# Editing a nanobody against a cyanobacterial Eis domain protein

The target is an enhanced intracellular survival (Eis) protein domain-containing protein from Cyanophyceae, possibly just one domain of it.

Target sequence: MSVEKALSARGYPSGIESELHLEVHDDLLEANRGKFILSVANGRGEVTRGGRGEMKLDVRGLAPLYTNLFTPQQLQQSGYLQATEIAIATATALFANSSPWMPDFF

Starting nanobody, 122 residues: QVQLQESGGGLVQAGGSLRLSCAASGNNFEVLIMGWYRQAPGKERELVAGIKMFGGTKYADSVKGRFTISRDNAKNTVYLQMNSLKPEDTAVYYCAVLVLSFENPIRLETYWGQGTQVTVSS

Both chains are numbered sequentially, without an antibody numbering scheme. Every structure and binding outcome here is predicted, and none is measured.

The site is largely hydrophobic. The nanobody's CDR1 and CDR2 cover target L69, F70, Y80 and W101, while CDR3 runs from target M1 and N32 across the helical stretch V59–Y66. The framework meets target M102 and F106. Each variant is compared with the reference, the best design so far.

## L100G and I106P

The bottom line on L100G with I106P is much poorer predicted binding. In CDR3, glycine gives up the leucine's packing on target R60 and P64. Proline keeps the backbone hydrogen bond to target Y66 but trades M1 and N32 for V59. The pose shifts, perhaps because both edits alter the loop's flexibility.

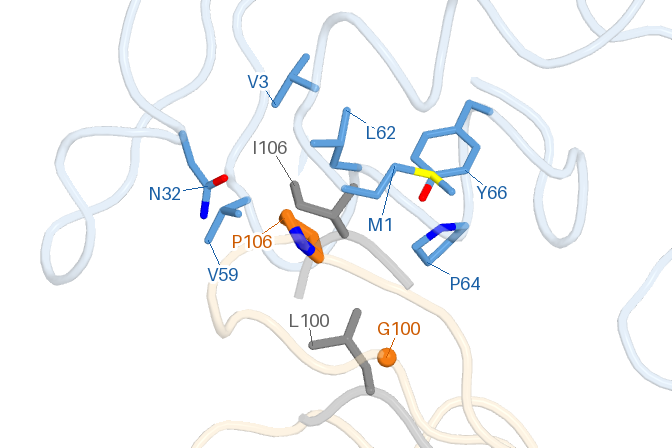
I106P and L100G near target M1, V59, P64 and Y66, with old side chains gray, new ones orange and target residues blue. Each close-up shows one of several predicted models, with close polar atoms joined by dashes; the text goes by what most predictions agree on, which may be fewer bonds.

## E30L and M53F

The predicted effect of E30L with M53F is weaker binding. Leucine in CDR1 cannot make the glutamate's hydrogen bond to target Y80 and settles on F70, which the new CDR2 phenylalanine also touches. Binder K52 loses its hydrogen bond to the target L69 backbone. Extra hydrophobic contact apparently fails to repay two polar anchors.

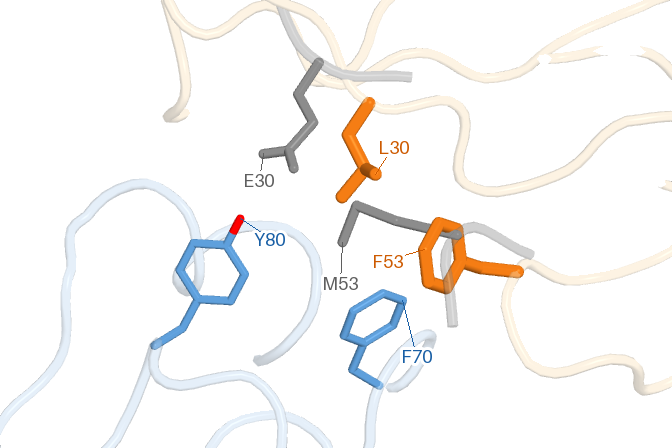
M53F and E30L with target F70 and Y80.

## L98G and L100F

The L98G, L100F variant is predicted to bind worse. Binder L98 has no steady contact to lose, though it may support CDR3. Phenylalanine keeps target R60 and exchanges P64 for V59, while farther along the loop the backbone hydrogen bond to target Y66 disappears.

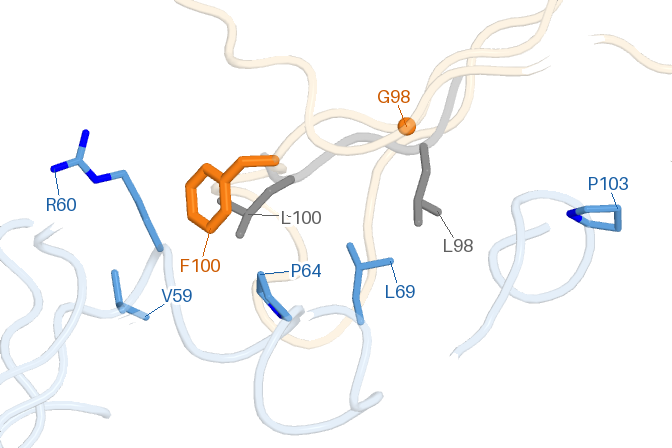
L100F and L98G near target V59, R60, P64 and L69.

## E103D and P105K

Under E103D and P105K, predicted affinity falls sharply. In the reference, binder E103 only grazes target L28 and L29, and binder P105 rests on V59. The variant has no reliable pose, so it is only a guess that the proline's rigidity is missed.

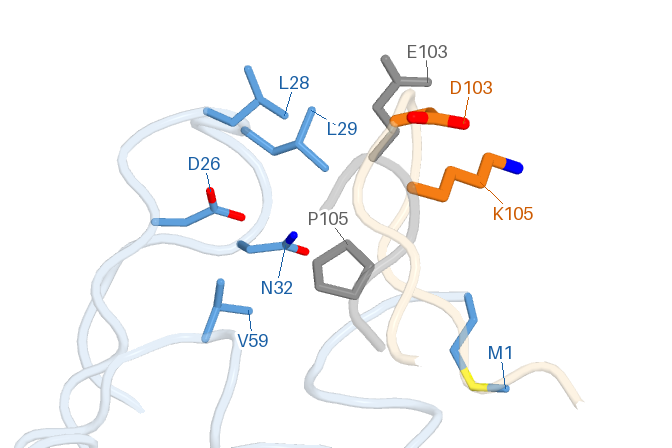
P105K and E103D laid onto the earlier design's pose, near target L28, L29 and V59.

## G56R and L100M

G56R with L100M leaves the modelled hold on the target much looser. A bulky cation replaces a CDR2 glycine skirting target W101, and flexible methionine replaces the leucine on target R60 and P64. Again the placement is too uncertain to read new contacts.

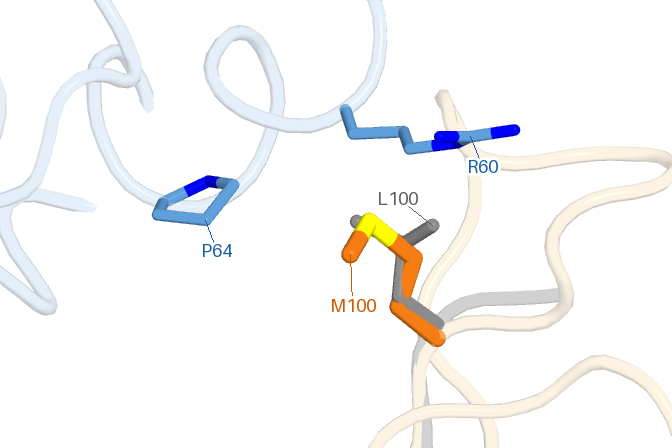
L100M with target R60 and P64.

## E103M and L108I

For E103M with L108I, predicted binding is essentially unaffected. Methionine stays as marginal to target L28 and L29 as the glutamate, and isoleucine takes over the leucine's contact with target A63. The reference stands.

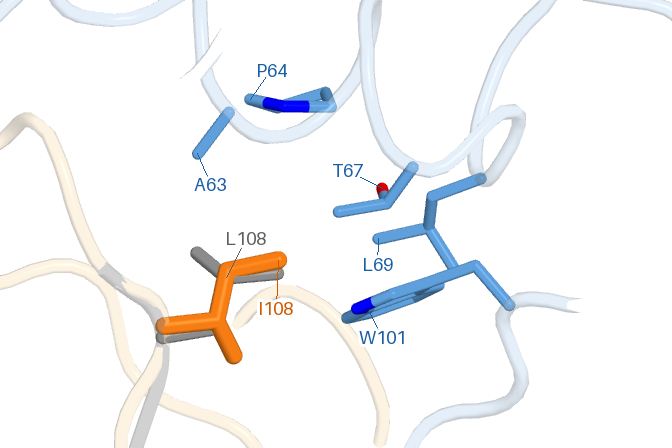
L108I near target A63, P64 and T67.

## G35S and L98N

G35S with L98N is expected to weaken binding. Serine loses the CDR1 glycine's faint touch on target M102, and asparagine only brushes target F105. The pose shifts, moving binder I33 off target W101 and M102. Polar groups may sit poorly beside this hydrophobic surface.

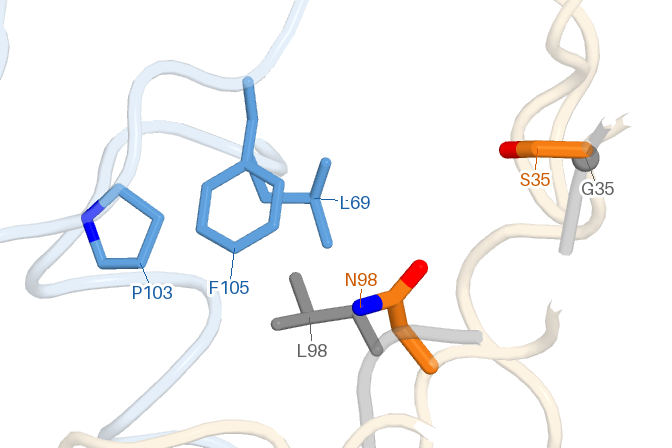
L98N and G35S near target L69, P103 and F105.

## I33V and L100F

The I33V, L100F variant binds far worse in the model. The shorter CDR1 valine keeps target L69 but loses W101 and M102, and phenylalanine holds only target R60. All four variants replacing binder L100 fare badly, although each carries a second edit.

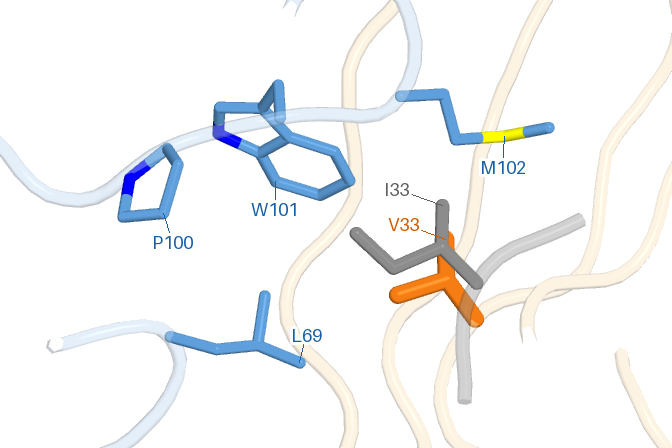
I33V near target L69, W101 and M102.

## G35A and F102M

Under G35A and F102M, computed affinity hardly moves, and neither edit is kept. Alanine's methyl reaches target M102, while the new CDR3 methionine lies on target R60 as the phenylalanine does. Binder E30 gains a salt bridge to R60, without evident net benefit.

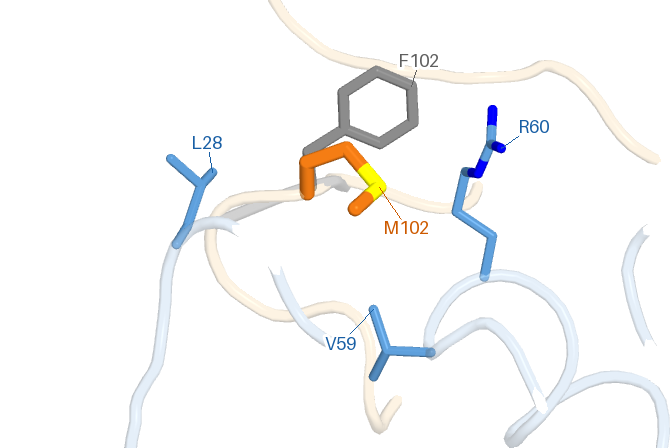
F102M with target L28, V59 and R60.

## L32F and R107D

L32F with R107D tightens the predicted hold, and this becomes the reference. Where the CDR1 leucine touches only target L69, phenylalanine spans P64, L69 and F70, plausibly filling the hydrophobic patch better. Aspartate reverses a CDR3 charge while keeping contact with target M1. The two contributions cannot be separated.

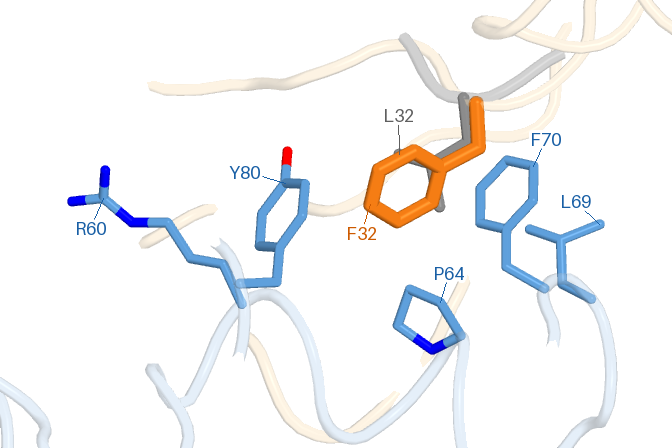
L32F among target R60, P64, L69, F70 and Y80.

## F102M and E103Y

The verdict on F102M with E103Y is poorer predicted binding. This time methionine loses the phenylalanine's contact with target R60, and tyrosine finds no steady partner where glutamate grazes target L29. F102M appeared earlier in a neutral pair, so the tyrosine or the changed background may matter.

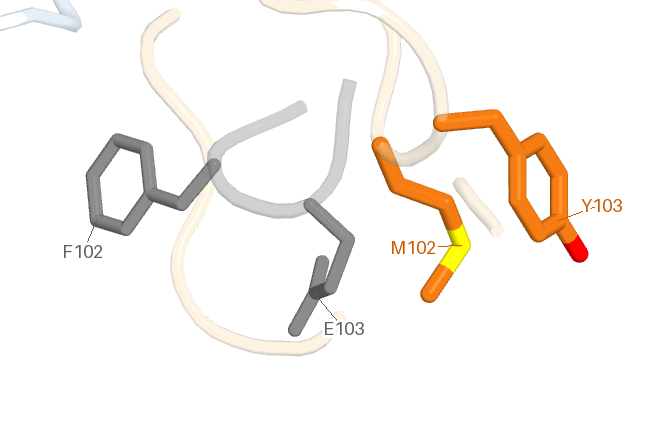
F102M and E103Y with the old binder laid onto the new pose, and no target residue close enough to draw.

## E30S and I33S

The expected effect of E30S with I33S is much weaker binding. The first serine loses the hydrogen bond to target Y80, and the second keeps target F105 and F106 but lets go of L69. Both are probably too short, and the second too polar for its surroundings.

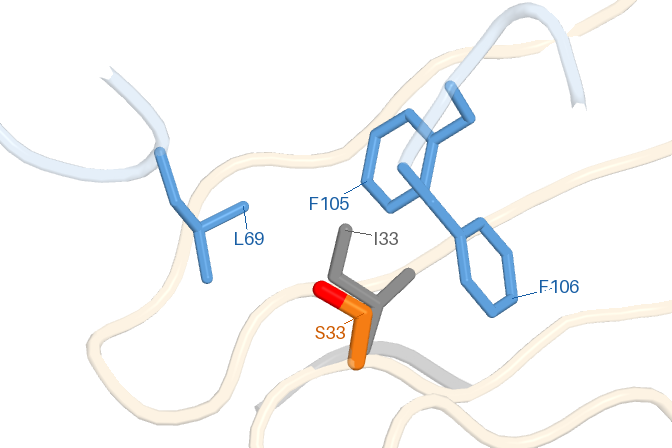
I33S with target L69, F105 and F106.

## I33V and F54W

The I33V, F54W variant is predicted to bind better and becomes the reference. Tryptophan extends the CDR2 phenylalanine's contact with target F70 and S78 to Q74, L75 and Y80. Valine keeps target L69 and F106 but loses F105, and binder N104 gains hydrogen bonds to target M1 and N32. The larger ring is the likelier contributor, though it is not tested alone.

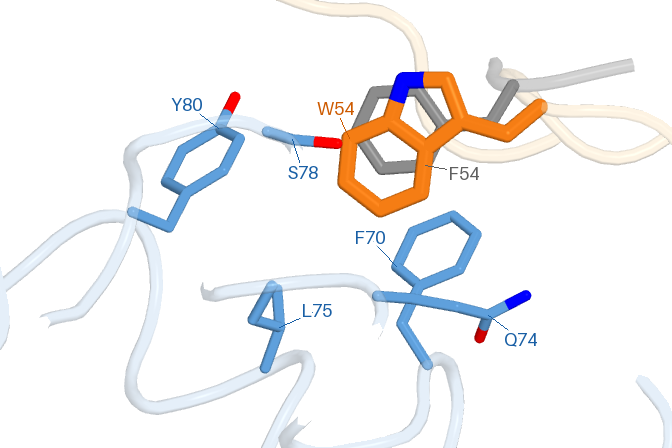
F54W against target F70, Q74, L75, S78 and Y80.

## L98K and D107I

Under L98K and D107I, predicted affinity declines. Lysine trades the leucine's contact with target F105 for F106, bringing a possibly costly charge to an aromatic patch. Isoleucine rests on target M1, which the aspartate now only skims, but removes a negative charge.

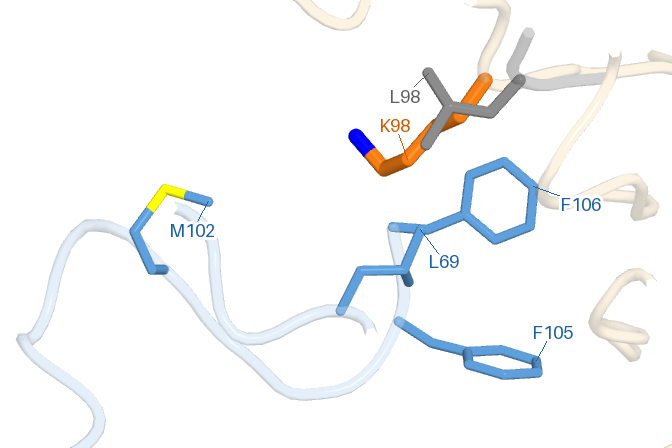
L98K near target L69, M102, F105 and F106.

## E30D and W54P

E30D with W54P loosens the modelled hold. Aspartate, one carbon shorter than glutamate, loses the hydrogen bond to target Y80. Proline keeps only target F70 from the tryptophan's broad footprint. Either loss could explain the result.

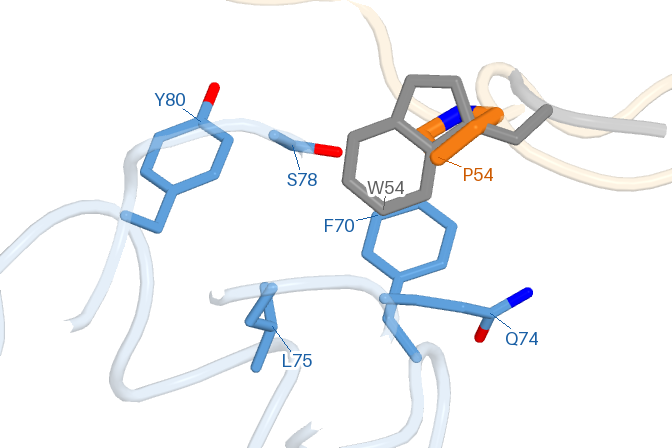
W54P with target F70, Q74, L75, S78 and Y80.

## K52Q and D107M

The bottom line on K52Q with D107M is far poorer predicted binding. Glutamine keeps target F70 and reaches F106 but loses the lysine's packing on L69 and hydrogen bond to its backbone. That anchor probably matters, and methionine's closer contact with target M1 does not compensate.

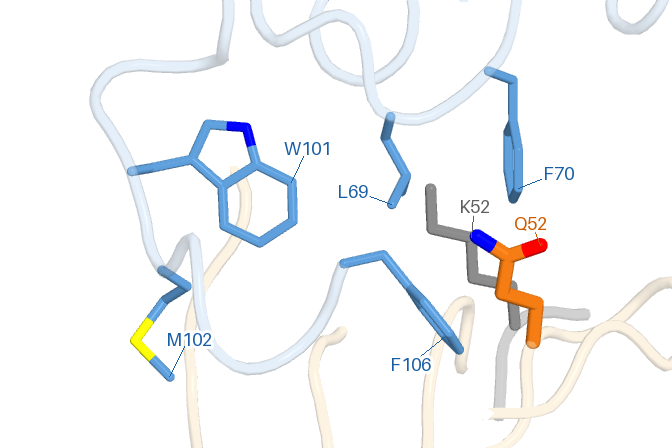
K52Q near target L69, F70, W101 and F106.

## G56Q and I106T

G56Q with I106T is expected to make binding neither stronger nor weaker, so the reference stays. Glutamine merely brushes target F106. Threonine preserves the isoleucine's contacts with target M1, S2, V3, L62 and Y66 and adds a hydrogen bond to the M1 backbone, while binder N104 loses its own bond there.

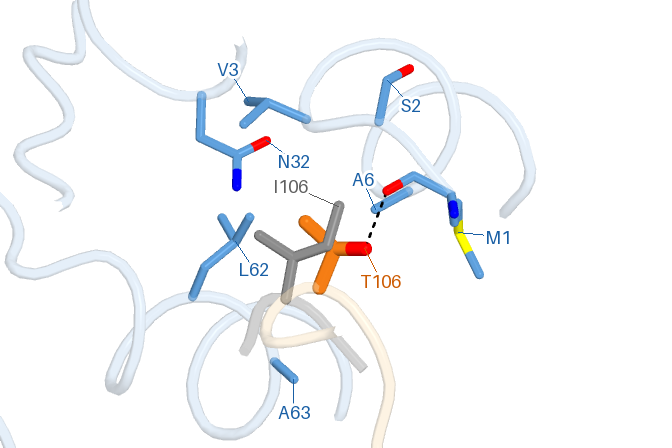
I106T among target M1, S2, V3, N32 and L62.

## M53K and D107E

The M53K, D107E variant binds better in the model and becomes the reference. Lysine, like methionine, only skirts target F70 and Y80, while the longer glutamate reaches target M1. Binder F32, F102 and P105 gain target Y80, R60 and L29 respectively, but binder N104 loses its hydrogen bonds. Reaching M1 is an insufficient explanation, since isoleucine and methionine do that too.

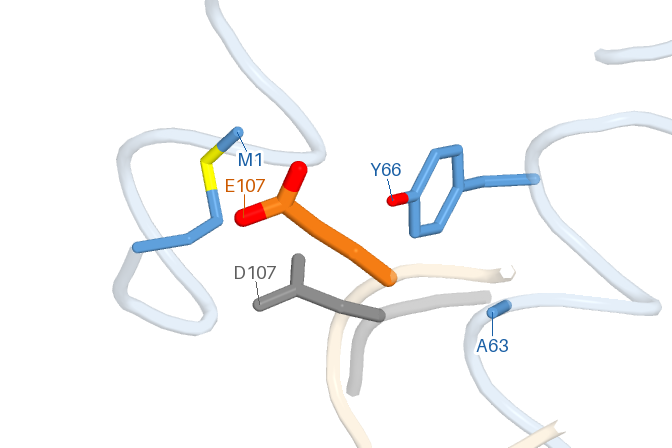
D107E with target M1, A63 and Y66.

## G35A and V97H

Under G35A and V97H, predicted affinity stays about level, and neither edit is kept. Position 35 makes no steady contact before or after, and histidine in CDR3 drops only the valine's faint touch on target M102.

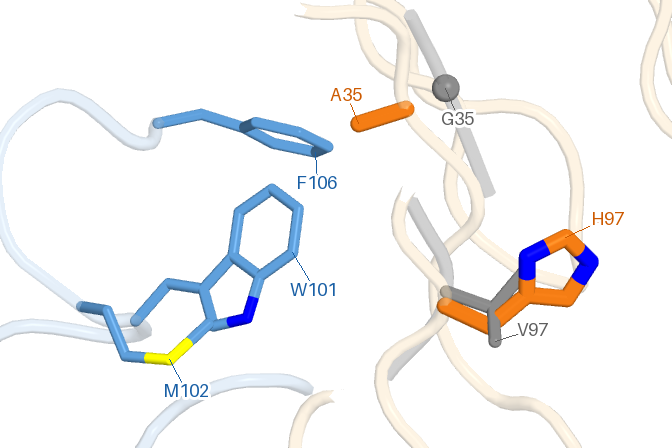
G35A and V97H near target W101, M102 and F106.

## The resulting design

The best design carries L32F, I33V, M53K, F54W and R107E. It is predicted to bind far better than the starting nanobody, with a confidently modelled interface.

Final sequence: QVQLQESGGGLVQAGGSLRLSCAASGNNFEVFVMGWYRQAPGKERELVAGIKKWGGTKYADSVKGRFTISRDNAKNTVYLQMNSLKPEDTAVYYCAVLVLSFENPIELETYWGQGTQVTVSS

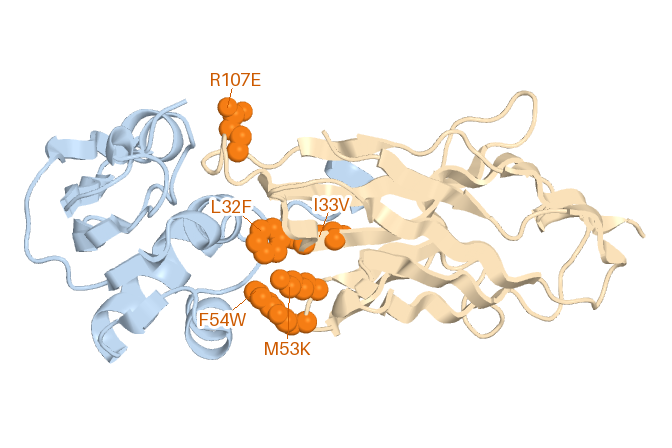
The final complex, target pale blue and binder pale orange, with side chains that differ from the start as orange spheres.

## What this target wants

The predictions favor large aromatics at binder 32 and 54, covering target P64, L69, F70, S78 and Y80, with a branched hydrophobe at binder 33 on L69. They also favor two polar anchors: binder E30 to target Y80, and binder K52 to the target L69 backbone.

In CDR3, they favor leucine at 98 and 100, which meet target L69 and R60, and proline at 105 against target V59. Binder 106 can be isoleucine or threonine, packing on target M1 and L62 with its backbone bonded to Y66. An acidic residue at binder 107 accompanies better predictions, as does lysine at 53, though the contacts do not say why.

The models argue against shortening binder E30, replacing K52 or L100, shrinking W54, placing serine at 33 or polar residues at 98, and making 107 hydrophobic. Because every variant pairs two edits, each preference remains an inference.